Biochemist: The target is a bacterial antibiotic biosynthesis monooxygenase: MFARVITAQAGAEGFDGTIRLAEQQLPGAREMPGFAGYYLLTDAETGKVVIISLWETREQLDAVTAGGGSSGIRGQHESAKAGLTAQHLETYEVTMRA

The starting design is an 80-residue minibinder: SMKKLGKLFLKFALQYMVKKKIDPPDATYKKLNRLMVIVNAGPDDDESEEDKKEIKSLMKKLIKDFPPDFEKEFKKFLNQ

Folding the sequences together gives this model.
């Protein structure tokens, strides 16, 4: 199990652009091989955004990045136009889940 | 390291596309996404010669995909 984690900062426009983009792209992501979960986390006091998607294998996770879904550069471009800044991508192995 | 340079290139390319209001074709996004996969596939200091070669190749092709001022502005970005 692998986690694809994006952290970012929302601007004055808030979270609406990010939520709309996620709503548009999540149905397609759910159909991709190895999809195992999705979390969109927001903190209204700080404006911080954390996007976590879960994948059964590293190869399936990498295919999502290469395919240019909501977490690819096209998705980052749309989020940047909506005011998200400091976008940072990390990948983790999930060693424990409850 | 070449992975670190690739990460800076991606950060700059994103800022440039927003600033110039450019939405490049799918082929350009494919190269950007491939670069993102390679530079994030492990620590910055753990890169093969094949990785270095592919990163350099992708950046060279991507510079050609953007307007001529792209490369000049990237060099300015690196000197900040």
């Amino acid at each position: 199990m692998f986690a694809r984690v994006i952290t970012a900062q929302a601007g004055a426009e808030g979270f609406d652009g990010t939520i709309r983009l996620a709503e548009q792209q999540l149905p397609g992501a759910r159909e991709m091989p190895g999809f195992a979960g999705y979390y969109l986390l927001t903190d209204a006091e700080t404006g911080k955004v954390v996007i976590i998607s879960l994948w059964e294998t590293r190869e399936q996770l990498d295919a999502v990045t290469a395919g240019g879904g909501s977490s690819g550069i096209r998705g980052q471009h749309e989020s940047a136009k909506a005011g998200l800044t400091a976008q940072h991508l990390e990948t983790y192995e999930v060693t424990m889940r409850a | 390291s070449m992975k670190k340079l690739g990460k800076l290139f991606l950060k700059f390319a994103l800022q440039y596309m927003v600033k110039k209001k450019i939405d490049p074709p799918d082929a350009t996004y494919k190269k950007l996404n491939r670069l993102m996969v390679i530079v994030n596939a492990g620590p910055d200091d753990d890169e093969s010669e094949e990785d270095k070669k592919e990163i350099k190749s992708l950046m060279k092709k991507l510079i050609k995909d953007f307007p001529p001022d792209f490369e000049k502005e990237f060099k300015k970005f690196l000197n900040q």

What is the site like?

Structural biologist: It is mostly helical, running from the target's Arg58 to Lys81, with glycine-rich loop segments and Leu89 on a nearby strand. It mixes nonpolar, polar and charged residues. All structures and binding changes here are computed, and none is confirmed by measurement.

Biochemist: In the first step, is M36T likely to hurt the interaction?

Structural biologist: No, predicted binding stays about the same, so the starting design stands. That design has no reliable placement on the target. Thr36, in binder helix 2, rests against target Thr65, without a clear benefit.

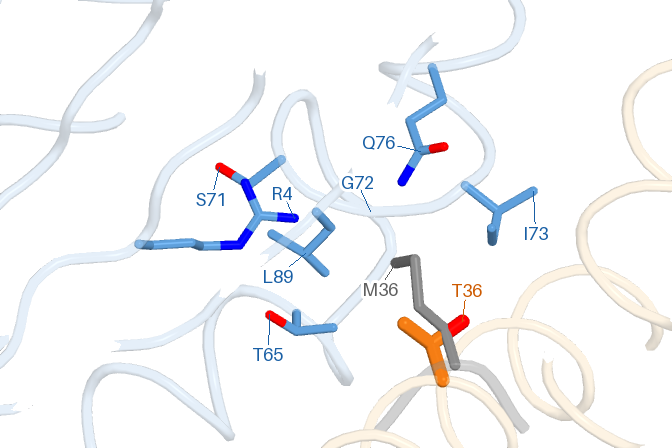
M36T, with the old side chain gray, the new one orange, and target residues including Thr65, Ile73 and Leu89 blue. Throughout, dashed lines are the polar contacts of just the one model drawn; only those that persist from model to model count as bonds in the text.

Biochemist: Does D23L/Y29M/N33D/V37L tend to improve or spoil binding?

Structural biologist: It is predicted to spoil it. These loop and helix 2 mutations leave the binder's placement uncertain, so contacts cannot explain the decline.

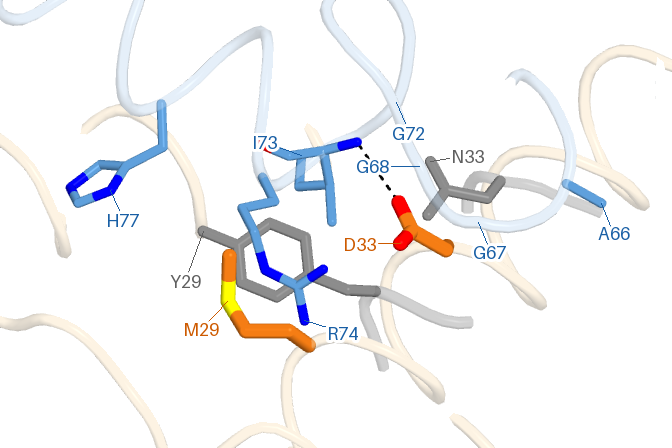
N33D and Y29M beside target Ala66, Ile73, Arg74 and His77.

Biochemist: Would swapping to V18A improve our hit?

Structural biologist: No, it is a predicted setback. A helix 1 side chain shrinks, but neither version docks convincingly enough to show why that matters.

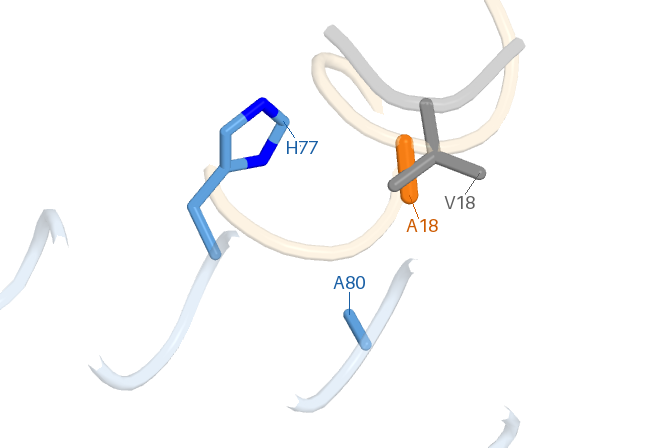
V18A beside target His77 and Ala80.

Biochemist: Is M36L worse at binding than the starting design?

Structural biologist: No, it is predicted to be better, and becomes the best design so far. The binder now has a defined placement, with its Leu36 against target Thr65, Ile73 and Leu89. Leucine may fit this largely nonpolar patch better than flexible methionine or small threonine.

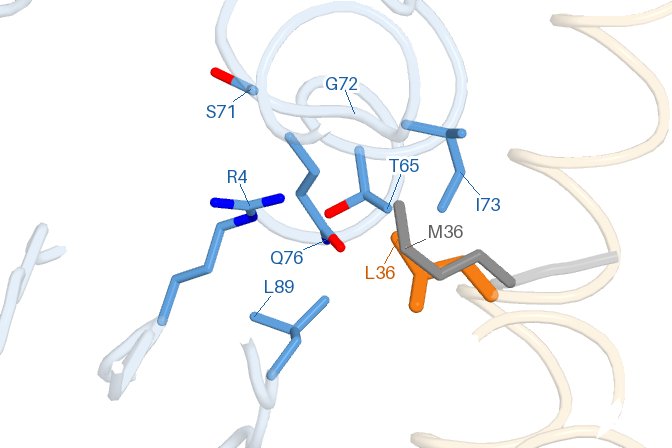
M36L beside target Thr65, Ile73 and Leu89.

Biochemist: Is adding L32G/N33Y/V37M/G42K likely to hurt?

Structural biologist: Yes, predicted binding falls sharply, and no reliable placement remains. Previously, binder Leu32 and Asn33 engaged target Ile73, binder Val37 met target Asp62, Thr65 and Ala66, and binder Gly42 grazed target Arg58. Glycine could loosen the helix and larger residues could crowd it, but their effects are inseparable.

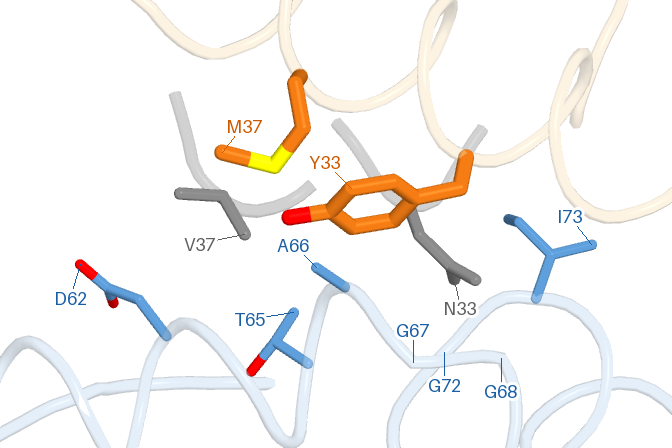
N33Y and V37M beside target Asp62, Thr65, Ala66 and Ile73.

Biochemist: Does N33D alone improve or spoil binding?

Structural biologist: Neither, by prediction, so the binder keeps Asn33. Aspartate preserves the hydrogen bond to the target's Ile73 backbone but leaves Ala66. Binder Asp23 loses its salt bridge to target Arg74, and binder Leu36 leaves target Thr65 and Leu89. Why these losses cost so little is unclear.

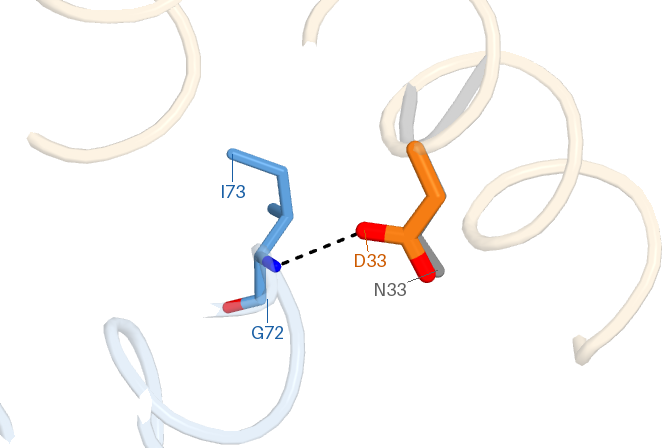
N33D beside target Gly72 and Ile73, with the old binder laid onto the new pose.

Biochemist: Would switching to Y29I be an improvement?

Structural biologist: No, a computed setback. Binder Tyr29 lies against target Ile73 and Arg74 and hydrogen-bonds to His77. With isoleucine the placement becomes uncertain, perhaps for want of the ring and hydroxyl.

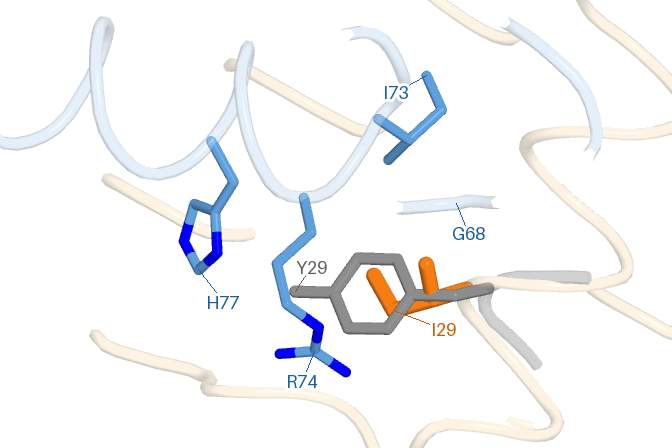
Y29I beside target Ile73, Arg74 and His77.

Biochemist: Is V18L/N33D worse than the best design so far?

Structural biologist: No, they are comparable in prediction, and neither mutation is kept. Binder Leu18 presses against target His77 and Ala80, which valine only brushed. However, the losses seen with N33D recur, and binder Asp23 approaches the target's similarly charged Glu78.

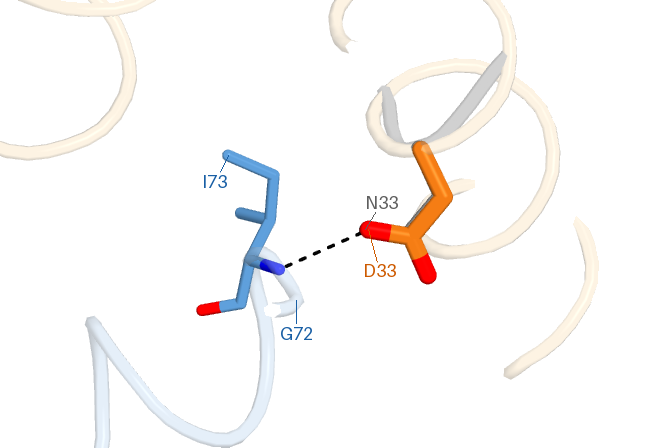
N33D near target Gly72 and Ile73, with the old binder superimposed on the new pose.

Biochemist: Is V18L/D23E likely to hurt the interaction?

Structural biologist: No, it is expected to help, and both mutations carry forward. Binder Leu18 sits against target Ala80 and Lys81. In the binder's loop, Glu23 keeps the salt bridge to target Arg74 and adds one to Lys81, though close to Glu78. Longer reach may help at either position.

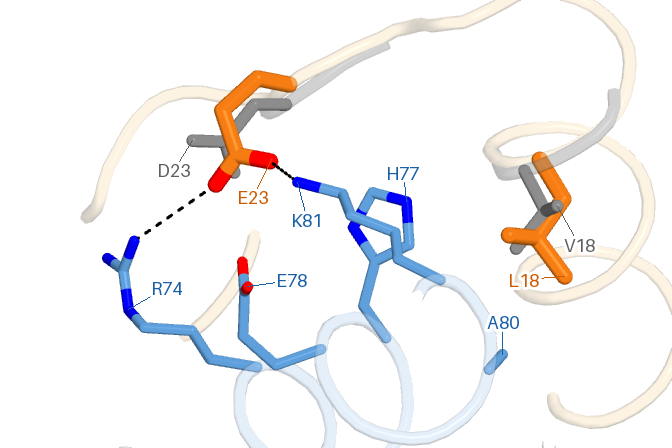
D23E and V18L beside target Arg74, Glu78, Ala80 and Lys81.

Biochemist: Does L10P tend to improve or spoil binding?

Structural biologist: It spoils modelled binding. Binder Leu10 leaned on target Ile73, which proline hardly reaches, and binder Asn33 loses target Ala66. Proline, lacking a backbone amide hydrogen, may also distort helix 1.

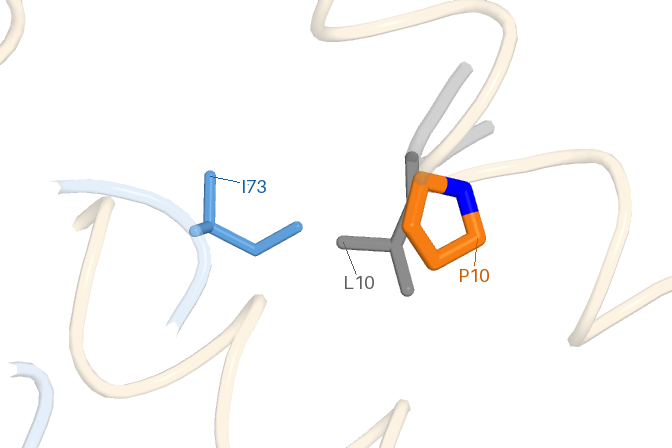
L10P beside target Ile73.

Biochemist: Would adopting N33H/L36T improve our hit?

Structural biologist: No, it is a large predicted setback, with no dependable placement. It replaces both Asn33, which bonds to the target's Ile73 backbone, and Leu36, which covers the nonpolar patch. Threonine's earlier showing suggests it contributes, but histidine's share is unknown.

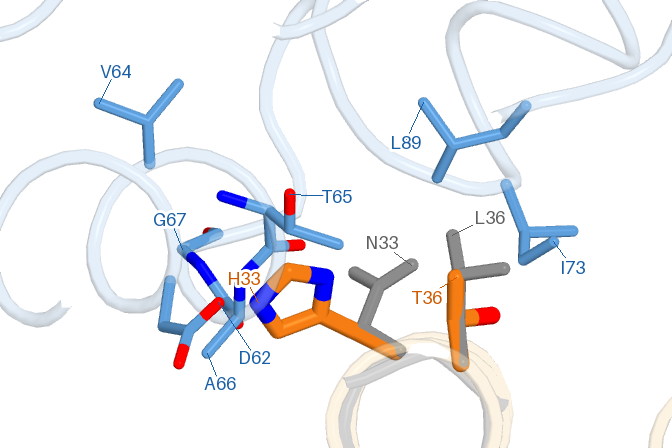
N33H/L36T laid onto the earlier design's pose, beside target Thr65, Ala66, Ile73 and Leu89.

Biochemist: Is L18H/Y29W/L32M/N40A worse than the best design so far?

Structural biologist: Yes, far worse in prediction, and it no longer docks convincingly. Binder Leu18, Tyr29 and Leu32 lay along the target's Ile73 to Lys81 stretch, while binder Asn40 touched target Leu89 and made a backbone hydrogen bond to Arg58. No single mutation can be blamed.

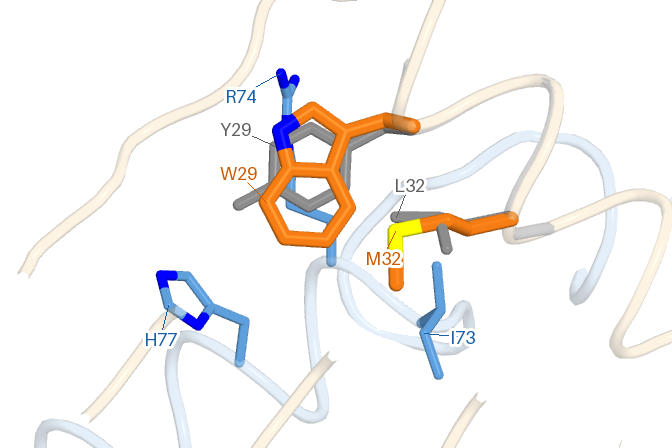
Y29W and L32M beside target Ile73, Arg74 and His77.

Biochemist: Is L32Q likely to hurt?

Structural biologist: No, it is predicted to help, and it is kept. Binder Gln32 rests on target Ile73 as leucine did. Meanwhile, binder Leu10 loses its packing there, and binder Glu23 loses its bridge to target Arg74. These contacts do not explain the gain.

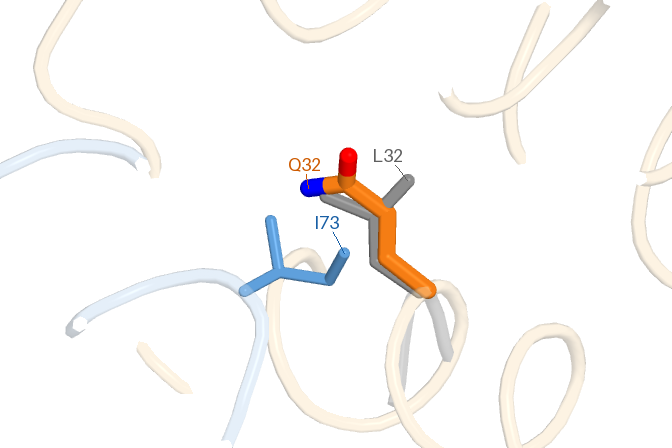
L32Q beside target Ile73.

Biochemist: Does I22H/D26G/K56R/N79S improve or spoil binding?

Structural biologist: It improves computed binding, and the whole set carries forward. Binder Gly26 gives up aspartate's salt bridge to target Arg74, position 22 still only skims target His77, and binder positions 56 and 79 make no lasting contact. Binder Asn33 gains a hydrogen bond to the target's Gly67 backbone, while binder Leu36 leaves target Ile73. A small shift in seating may be responsible, but this step isolates no mutation.

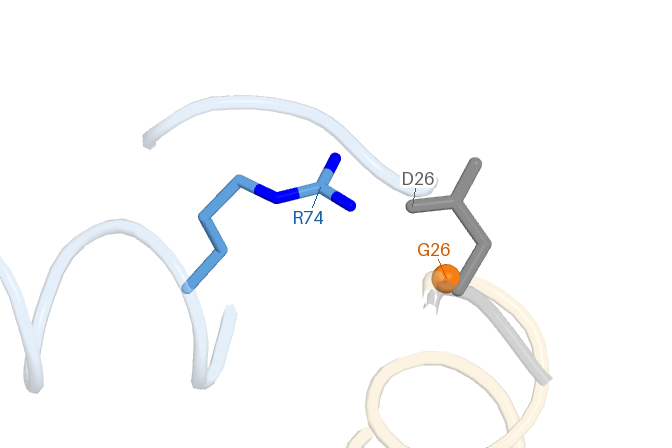
D26G beside target Arg74.

Biochemist: Would N33D on this background improve our hit?

Structural biologist: No, it is a large predicted setback. Binder Asp33 still bonds to the target's Ile73 backbone but loses Gly67 and Ala66. Binder Leu36 leaves target Thr65 and Leu89, and binder Val37 leaves target Asp62. Aspartate's charged side chain cannot donate a hydrogen bond, which perhaps mattered less in earlier steps, with no Gly67 bond to lose.

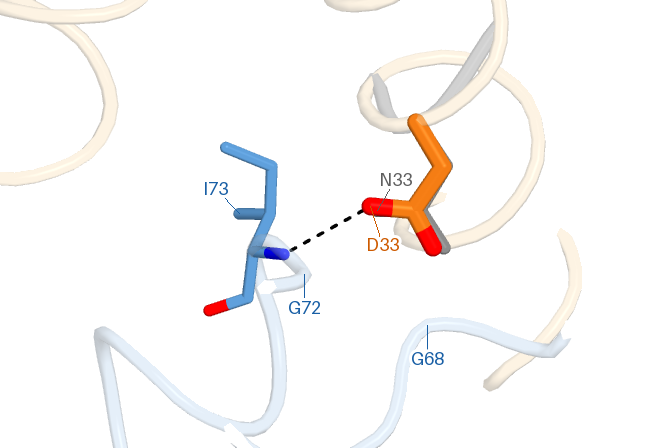
N33D beside target Gly68, Gly72 and Ile73, with the old binder laid onto the new pose.

Biochemist: Is L10Y/L36F worse than the best design so far?

Structural biologist: Yes, predicted binding is much worse, and the placement becomes uncertain. Binder Leu10 only grazed target Ile73, while binder Leu36 fitted against target Thr65 and Leu89. An aromatic ring may be too bulky at either position.

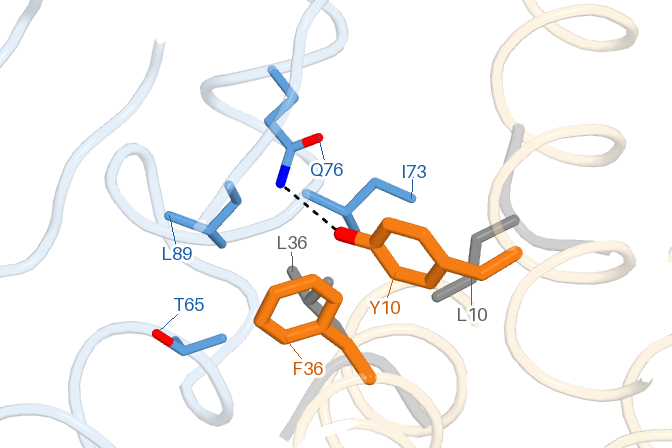
L36F and L10Y beside target Thr65, Ile73, Gln76 and Leu89.

Biochemist: Which design is best overall?

Structural biologist: The one carrying V18L/I22H/D23E/D26G/L32Q/M36L/K56R/N79S, which has a confidently modelled interface and far better predicted binding than the start. Its sequence is: SMKKLGKLFLKFALQYMLKKKHEPPGATYKKQNRLLVIVNAGPDDDESEEDKKEIRSLMKKLIKDFPPDFEKEFKKFLSQ

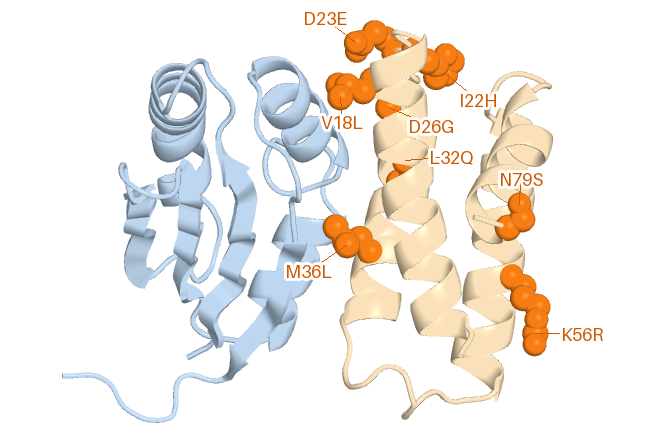
The final complex, with the target pale blue, the binder pale orange, and side chains that differ from the start as orange spheres.

Biochemist: What does this target want from a binder?

Structural biologist: The predictions favor an interface centered on binder helix 2. Leucine suits position 36, against target Thr65 and Leu89, better than methionine or threonine. Tyrosine at 29 offers a ring to target Ile73 and Arg74 and a hydrogen bond to His77. Asparagine at 33 supplies a neutral amide beside the target's Gly67 and Ile73 backbone. Glutamine is preferred to leucine at 32, while binder Val37 and Asn40 extend the interface toward target Asp62 and Arg58.

Alongside, the binder's nonpolar Leu14, Met17 and Leu18 cover target Gln76, His77, Ala80 and Lys81, and its acidic Glu23 pairs with that lysine.

The predictions argue against proline at binder position 10, alanine at 18, isoleucine at 29, and aspartate at 33 once the bond to target Gly67 forms. They also disfavor aromatic residues at 33 or 36, though that evidence comes only from combined mutations.